Q: The most distinctive feature of this site is a tryptophan, a broad, flat side chain on a helix, with a run of phenylalanines on a nearby strand. The target is ubiquitin-fold modifier-conjugating enzyme 1 from core chlorophytes, a group of green algae. The binder is a 94-residue miniprotein.
Target sequence: MAEWDSSTKEQVKKIPLLTENAGPRDTKEKWDARLKQELQALIKYIQMNKDSDTDWFTIQPQDGGKRWTGKCWYVHNYLKYEFDFQFDVPATYPAGQHPHFGFAHALCLGLAPWLAAEVPYLVEAGAIQPKV
Starting binder: MKRISYLFIKIKIKIKAGEGAEEPIKKSRERSYEKAKKKLKKMRDKIKEEFGDDEELLEEFEEMEEAFEEAFKNGSGSEIVIFVLVLVFLFSLN

In silico complex, binder last:
Amino acid sequence: MAEWDSSTKEQVKKIPLLTENAGPRDTKEKWDARLKQELQALIKYIQMNKDSDTDWFTIQPQDGGKRWTGKCWYVHNYLKYEFDFQFDVPATYPAGQHPHFGFAHALCLGLAPWLAAEVPYLVEAGAIQPKV
Amino acid sequence: MKRISYLFIKIKIKIKAGEGAEEPIKKSRERSYEKAKKKLKKMRDKIKEEFGDDEELLEEFEEMEEAFEEAFKNGSGSEIVIFVLVLVFLFSLN
């Protein structure tokens, strides 16, 4: 199975890359600069989704940007399913020498494909119900 | 000069389970774990192939693998944890 389909690959290219190599362990000024880039990338990704009528998630920061929470939606057989999601930023974030991918990329490359792969299974297994 | 980065983010997804949902949710959680474990192995093999003499990088990756296993152990029955794992080779590899 290919890791990502072509639609996902095209979307991820449009998400702004991050240039600040700073994480939660760095000074407040450096971490805030990284968080600004994370927010800018998220805003762009949300705009892209709204422009294509695929407004599939909301997200907000908590705990100084170290925890992010939101809701996401997936449509399967014309019914909409809703999930709460969250992630905590690891103390070692971001990883690698040039950490150009951030939270928006994680949603695009991880959460969205997970929904597409697993929501159909959970629905057919009777495990979840659509949002009323 | 070789340059890499990787994206590693753990996302918790809360499931509003219906009656009889425990087994399908468990299977979905297990599938997510196995997919992530397989991907981690591929990433480890690739890093060792390309950067096998970079002890700091290998140690950092080992720490990530340990965090992955610990996170799976601490999962609850109403949550599915996914790991977003991306290995990025940057411009200097060209």
How does the starting binder meet that tryptophan?

A: The target's Trp114 lies against binder Ile13, Ile80 and Ile82, and binder Ser32 hydrogen-bonds to it. Binder strand 1 runs along the target's phenylalanine strand, while binder helix 1 places Arg31 and Lys35 by the target's Glu118. Everything said here about structure or binding comes from computation, and nothing has been measured.

Q: Does combining arginine 3 to glutamine, isoleucine 13 to phenylalanine, lysine 14 to arginine and alanine 17 to glutamate make the binder stick better?

A: No, predicted binding stays roughly where it was, so the running best is unchanged. The pose shifts. Residue 3, in the leading loop, loses its hydrogen bond to target His98. On strand 1, Phe13 keeps target Phe83 but trades Leu111 and Trp114 for Ile128, and residue 14 gives up its backbone pairing with Asp84. Residue 17 has little contact either way. New contacts elsewhere may offset the losses.

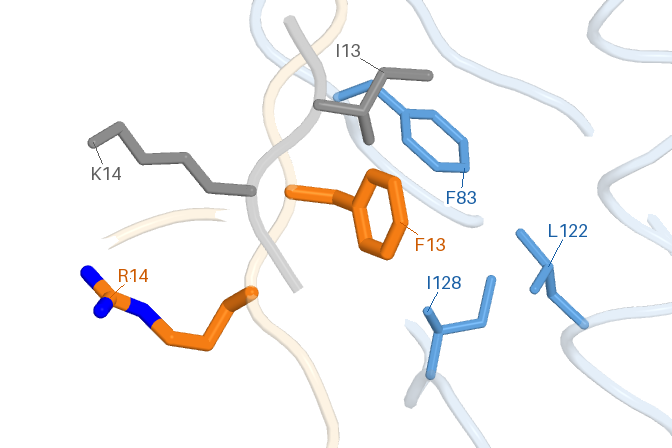
Isoleucine 13 to phenylalanine and lysine 14 to arginine, with old side chains gray, new ones orange, and target Phe83, Leu122 and Ile128 blue. Only one of the repeated predictions is pictured each time, with dashes for its possible hydrogen bonds; some don't hold up in repeat predictions, and the text doesn't count them.

Q: Does isoleucine 11 to leucine, alone on strand 1, disrupt the binder's association with the target?

A: No, association is predicted to be unaffected, and the running best keeps isoleucine. Ile11 packs against target Phe85 and Phe87; Leu11 keeps Phe87 and reaches Leu111 instead of Phe85. The two side chains are similarly sized and equally greasy, which probably explains the tie.

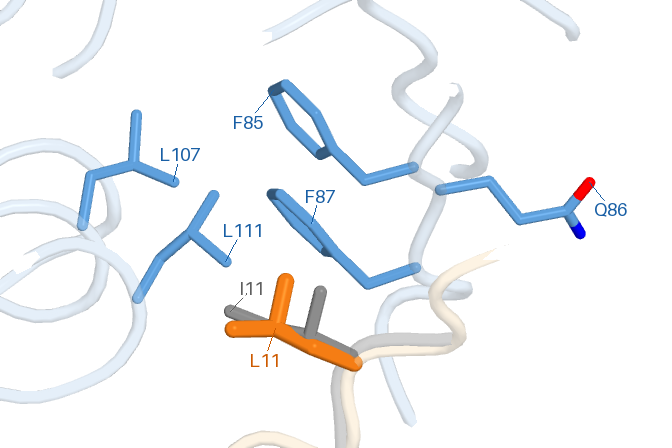
Isoleucine 11 to leucine, beside target Phe85, Gln86, Phe87, Leu107 and Leu111.

Q: Assume lysine 2 to asparagine, tyrosine 6 to tryptophan, isoleucine 9 to phenylalanine and lysine 12 to alanine were introduced into the running best. Is binding predicted to drop?

A: No, it's predicted to stay level, and none of the four is carried forward. Phe9 keeps Ile9's partners, target Phe87, Tyr93, Phe103 and Ala106, and adds Gly102. Trp6 swaps packing on Ala95 for hydrogen bonds at Gly96 and His98. Ala12 retains the backbone pairing with Gln86 but not the side-chain packing. Residue 2 touches nothing steadily. This greasy pocket seems to accept an aromatic ring.

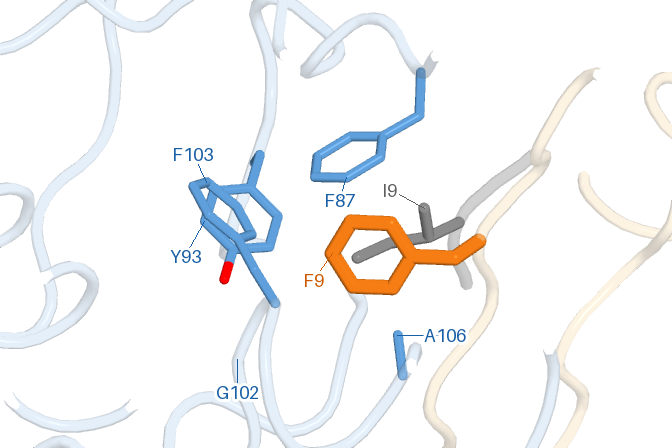
Isoleucine 9 to phenylalanine, among target Phe87, Tyr93, Gly102, Phe103 and Ala106.

Q: Label the variant with tyrosine 6 to tryptophan, serine 28 to tryptophan, isoleucine 80 to glutamine and leucine 90 to glutamine: gain, loss or neutral?

A: Neutral, by prediction; the running best stands. On helix 1, Trp28 keeps the hydrogen bond to target Glu118 and adds packing on Trp114, Tyr121 and Leu122. On strand 2, Gln80 loses Ile80's contact with Trp114. Gln90 gains a hydrogen bond to His98 but leaves His100, and Trp6 pairs with His98 through its backbone. The new aromatic contacts may be balanced by what is lost.

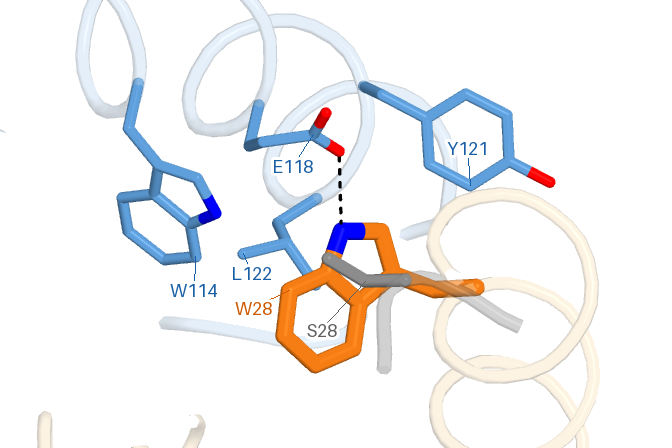
Serine 28 to tryptophan, near target Trp114, Glu118, Tyr121 and Leu122.

Q: After isoleucine 25 to glutamine, alone on helix 1, does the binder bind the target more or less avidly?

A: Less avidly, it seems, and by a wide predicted margin, so isoleucine stays. Ile25 only grazes target Leu122 and Ala127, yet with glutamine the model no longer settles on a dependable placement. A polar side chain probably suits this greasy edge poorly, though such light contacts don't fully explain so large a loss.

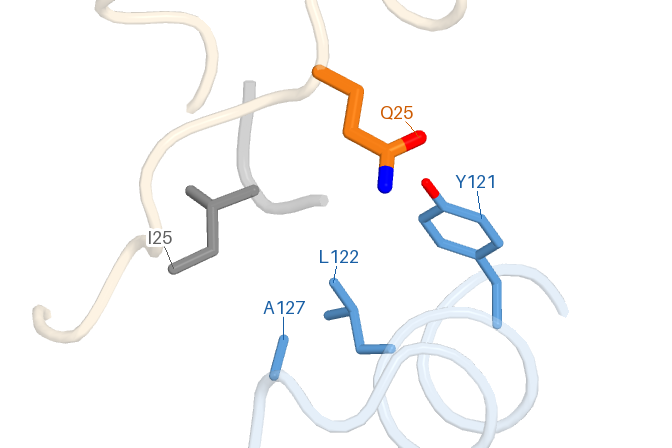
Isoleucine 25 to glutamine, laid onto the earlier design's pose, with target Tyr121, Leu122 and Ala127.

Q: Do lysine 2 to arginine, proline 24 to tyrosine, arginine 31 to glutamate and serine 32 to aspartate together make the binder stick better?

A: No, they are predicted to make binding much worse, and the running best is kept. Before the change, helix 1 has Pro24 against target Tyr121, Ala125 and Ala127, Arg31 in a salt bridge with Glu118, and Ser32 hydrogen-bonded to Trp114. Afterwards no reliable interface is left to read. Two new acids near acidic Glu118 probably repel it, but the share of each mutation is unknown.

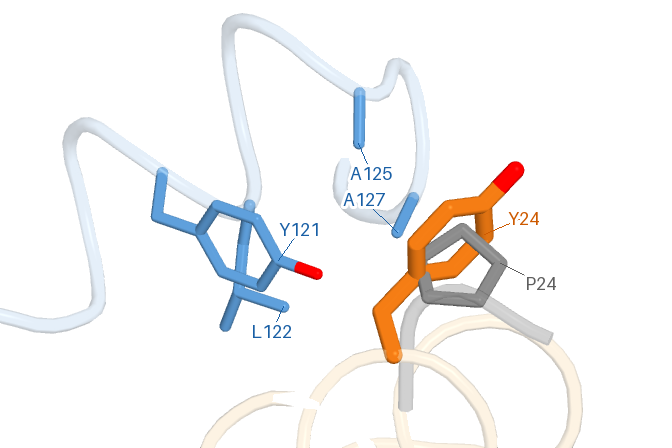
Proline 24 to tyrosine, by target Tyr121, Leu122, Ala125 and Ala127.

Q: Does the set leucine 7 to lysine, lysine 10 to aspartate, lysine 12 to glutamine and proline 24 to alanine disrupt the binder's association with the target?

A: Yes, association is predicted to be badly disrupted, and the set is dropped. In the running best, strand 1 residue Leu7 nestles among target Phe101, Gly102, His105 and Ala106, Lys12 lies along Gln86, and Pro24 covers Tyr121 and two alanines. The variant's docking is too uncertain to give replacement contacts. A charged lysine at position 7 is a plausible culprit in so greasy a spot, but nothing here isolates it.

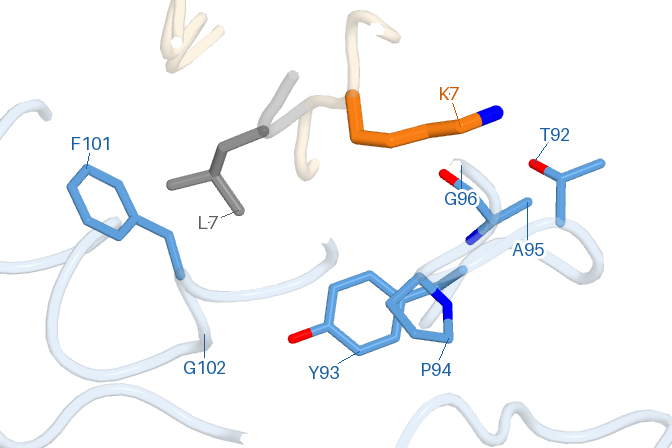
Leucine 7 to lysine, around target Thr92, Tyr93, Pro94, Ala95, Gly96, Phe101 and Gly102.

Q: Assume proline 24 to leucine, serine 28 to threonine, arginine 31 to serine and glutamate 60 to lysine were introduced. Is binding predicted to drop?

A: Yes, it's predicted to drop sharply, so the running best stays. Three of these lie on helix 1, where Pro24 packs near target Tyr121 while Ser28 and Arg31 both engage Glu118. Glu60, on helix 2, only skims Ala95 and Gly96. The modelled position becomes untrustworthy. Serine cannot replace arginine's positive charge opposite Glu118, which may contribute, but the four are not separated.

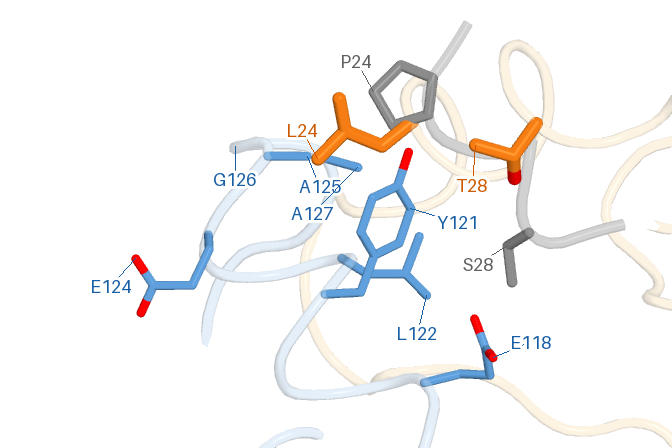
Proline 24 to leucine and serine 28 to threonine, laid onto the earlier design's pose, with target Glu118, Tyr121, Leu122, Glu124, Ala125, Gly126 and Ala127.

Q: Label the variant with arginine 3 to methionine, lysine 10 to alanine, isoleucine 11 to arginine and isoleucine 82 to valine: gain, loss or neutral?

A: Loss, and a large one by prediction; nothing is carried forward. Ile11 sits on target Phe85 and Phe87, Ile82 on Leu111 and Trp114, and Arg3 on His98, while Lys10 has only passing contact. No trustworthy arrangement emerges afterwards. A charged arginine facing two phenylalanines is the likeliest strain, given that leucine at position 11 is tolerated, but that remains an inference.

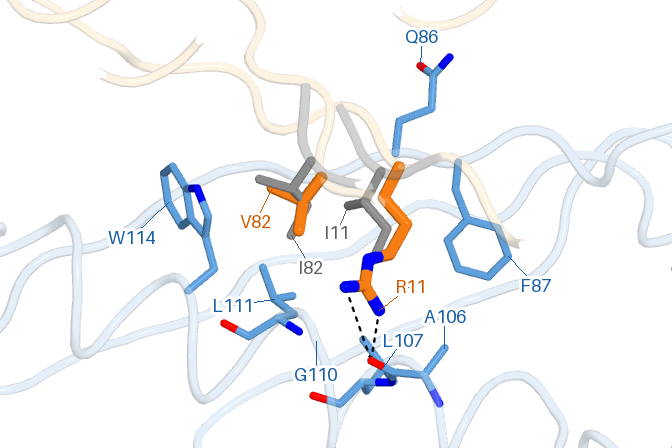
Isoleucine 11 to arginine and isoleucine 82 to valine, near target Gln86, Phe87, Ala106, Leu107, Gly110, Leu111 and Trp114.

Q: After tyrosine 6 to phenylalanine, lysine 10 to phenylalanine, isoleucine 15 to leucine and isoleucine 80 to threonine, does the binder bind more or less avidly?

A: Apparently neither; predicted binding looks unchanged, and the running best stays. Leu15, in the loop after strand 1, covers target Phe83 just as Ile15 does. Thr80 loses Trp114, Phe6 pairs with His98 instead of packing on Ala95, and residue 10 remains peripheral. Ile13 and Ile82 still cover Trp114, which may be why losing residue 80's contact costs little.

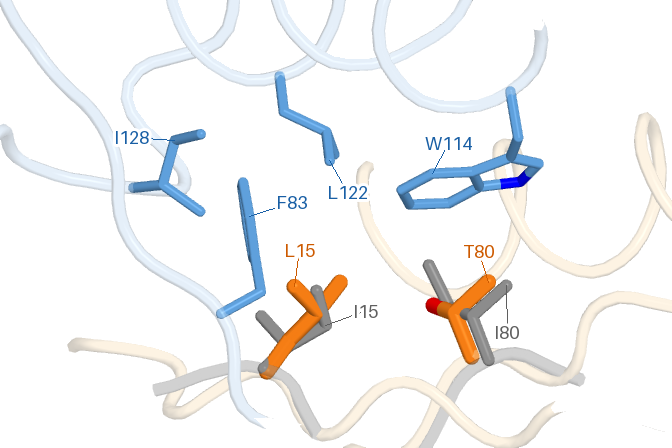
Isoleucine 15 to leucine and isoleucine 80 to threonine, with target Phe83, Trp114, Leu122 and Ile128.

Q: Does glycine 18 to asparagine, a single mutation in the loop before helix 1, make the binder stick better?

A: Yes, it is predicted to improve binding, and it joins the running best. Gly18 merely brushes target Ala127. Asn18 hydrogen-bonds through its side chain to the backbone of Gly126, pairs backbone to backbone with Ala127, and packs on Ala127, Ile128 and Gln129. Its polar side chain can bond where glycine has none, a likely reason for the gain.

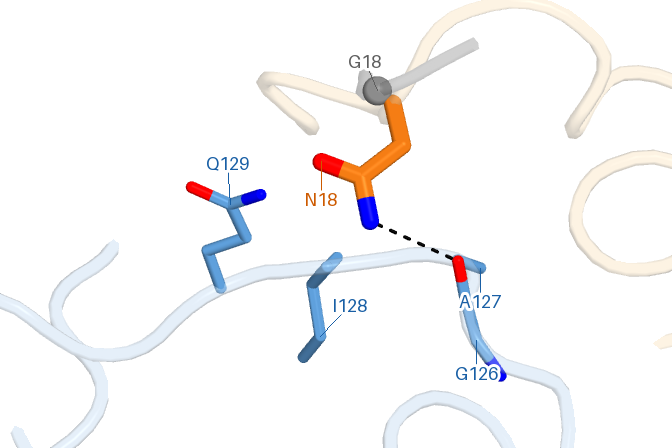
Glycine 18 to asparagine, at target Gly126, Ala127, Ile128 and Gln129.

Q: With Asn18 in place, do arginine 3 to glutamate, leucine 7 to histidine, alanine 17 to arginine and leucine 85 to valine disrupt association?

A: Yes, association is predicted to be disrupted, plainly though not drastically, and the running best is kept. His7 holds target Phe101 and adds Tyr93 and Gly102, but gives up His105 and Ala106. Glu3 still packs on His98, Arg17 still grazes Ala127, and Val85 loses a faint touch on Trp4. Histidine is more polar than leucine, perhaps a poorer match for this pocket, but the blame is shared among four.

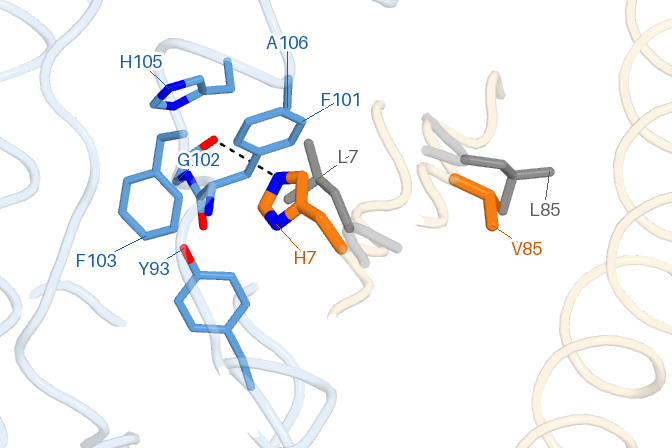
Leucine 7 to histidine and leucine 85 to valine, by target Tyr93, Phe101, Gly102, Phe103, His105 and Ala106.

Q: Assume phenylalanine 8 to tyrosine, isoleucine 9 to phenylalanine, lysine 16 to proline and leucine 85 to valine were introduced. Is binding predicted to drop?

A: No, it's predicted to rise, and all four join the running best. Phe9 keeps Ile9's four partners, target Phe87, Tyr93, Phe103 and Ala106. Pro16, in the loop after strand 1, now packs on Phe83 and Ile128, which Lys16 hardly met. Tyr8 and Val85 add no firm contact, and Ile13 and Ile82 both lose Leu111. Nonpolar proline may suit Phe83 better than lysine, but no single mutation can claim the gain.

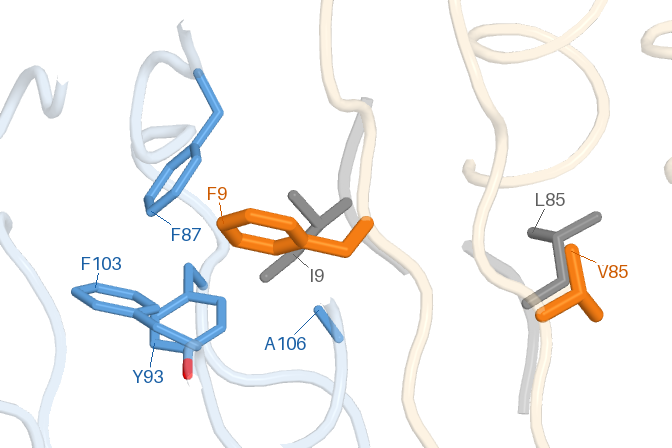
Isoleucine 9 to phenylalanine and leucine 85 to valine, with target Phe87, Tyr93, Phe103 and Ala106.

Q: Label the variant with phenylalanine 9 to isoleucine, isoleucine 15 to proline, proline 16 to lysine and asparagine 18 to glycine: gain, loss or neutral?

A: Loss, a large one by prediction, so the running best stands. Ile9 and Pro15 keep their predecessors' partners. Lys16 forms a salt bridge with target Glu82 but leaves Phe83 and Ile128 and comes near Lys131, a like charge. Gly18 keeps only the backbone pairing with Ala127. Losing asparagine's side-chain contacts probably hurts, in line with the earlier gain at 18, though the mutations are not separated.

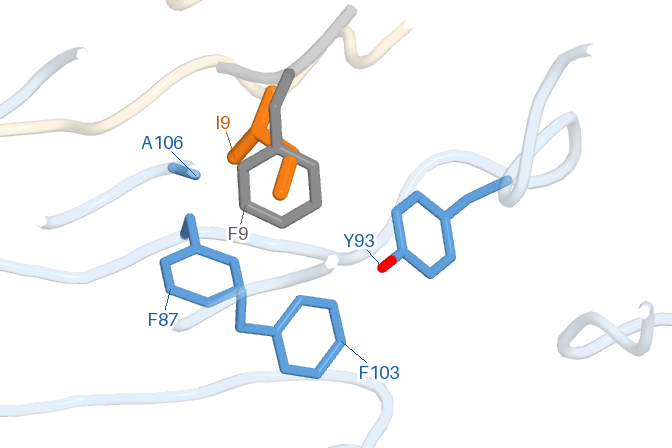
Phenylalanine 9 to isoleucine, among target Phe87, Tyr93, Phe103 and Ala106.

Q: After serine 32 to threonine, alone on helix 1, does the binder bind the target more or less avidly?

A: Apparently neither; predicted binding looks unchanged, and serine stays. Thr32 keeps the hydrogen bond to target Trp114 and also packs on it. Both residues carry a hydroxyl, so the likely reason is that the key contact survives. Near the binder's start, Ile4 loses its contacts with Gln97 and His98, which may cancel any benefit.

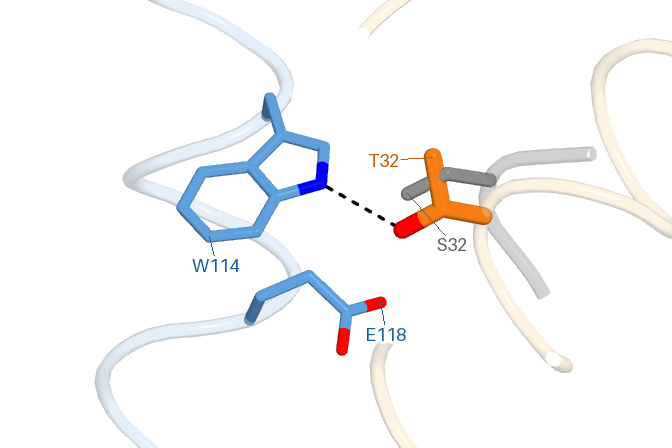
Serine 32 to threonine, facing target Trp114 and Glu118.

Q: Do lysine 10 to isoleucine, lysine 35 to arginine, phenylalanine 83 to isoleucine and valine 88 to tyrosine make the binder stick better?

A: Yes, together they are predicted to improve binding, and all four are carried forward. On strand 2, Tyr88 still packs on target Phe101 and its side chain now hydrogen-bonds to the backbone of His100 and Phe101. Arg35, on helix 1, keeps the salt bridge with Glu118 and packs on it too. Ile10 stays peripheral and Ile83 has no steady contact. Tyrosine offers both a ring and a hydroxyl, a plausible but unisolated source of the gain.

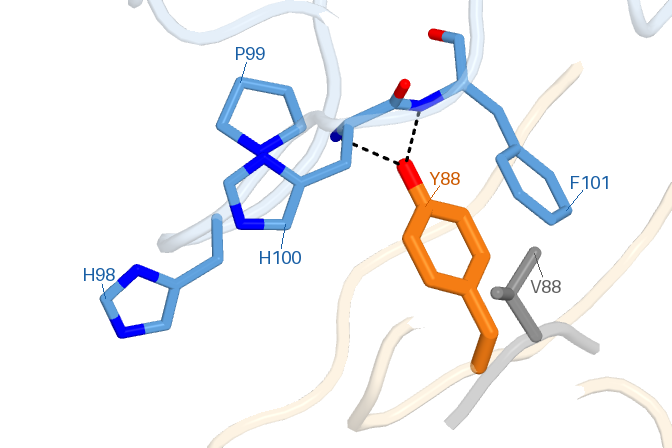
Valine 88 to tyrosine, beside target His98, Pro99, His100 and Phe101.

Q: Does phenylalanine 89 to glutamine, alone in the loop after strand 2, disrupt the binder's association with the target?

A: No, association is predicted to be unaffected, and phenylalanine is kept. Neither side chain has a steady contact with the target, so the change in polarity probably goes unnoticed at the interface.

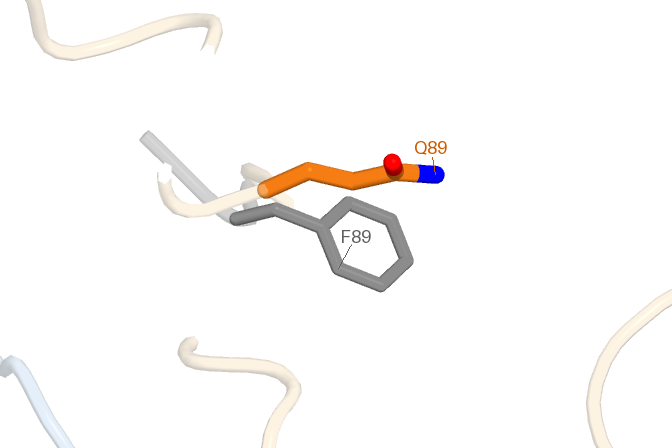
Phenylalanine 89 to glutamine, with no target residue close enough to be drawn.

Q: Which design is the overall best, then?

A: It is the running best that already holds Asn18, Tyr8, Phe9, Pro16 and Val85, with Ile10, Arg35, Ile83 and Tyr88 added. It is predicted to bind far better than the start.
Best design: MKRISYLYFIIKIKIPANEGAEEPIKKSRERSYERAKKKLKKMRDKIKEEFGDDEELLEEFEEMEEAFEEAFKNGSGSEIVIIVVVLYFLFSLN

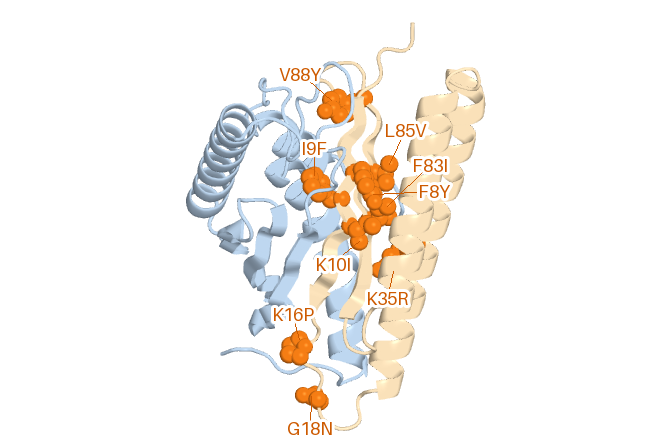
The whole complex, target pale blue and binder pale orange, with side chains that differ from the start as orange spheres.

Q: What does this target want from a binder?

A: The predictions favor a greasy strand 1 along the target's phenylalanines: leucine at 7, isoleucine or phenylalanine at 9, isoleucine or leucine at 11, isoleucine at 13. Charge at 7 or 11 appears only in variants predicted to fail, always with other mutations. At 18, asparagine is the clearest single gain, reaching the target's Gly126 to Gln129. Proline at 16 and tyrosine at 88 look promising, but each arrives in a group.

On helix 1, keep isoleucine at 25, where glutamine alone is predicted to be very costly. Favor positive charge at 31 and 35 opposite Glu118, and avoid acids there. A small hydroxyl residue at 32 suits Trp114, serine and threonine being equivalent. Proline 24 is best left alone, since every variant replacing it is predicted to fail, though never by itself. Positions 80 and 89 look forgiving: polar residues at 80 are tolerated within groups, and glutamine at 89 is neutral alone.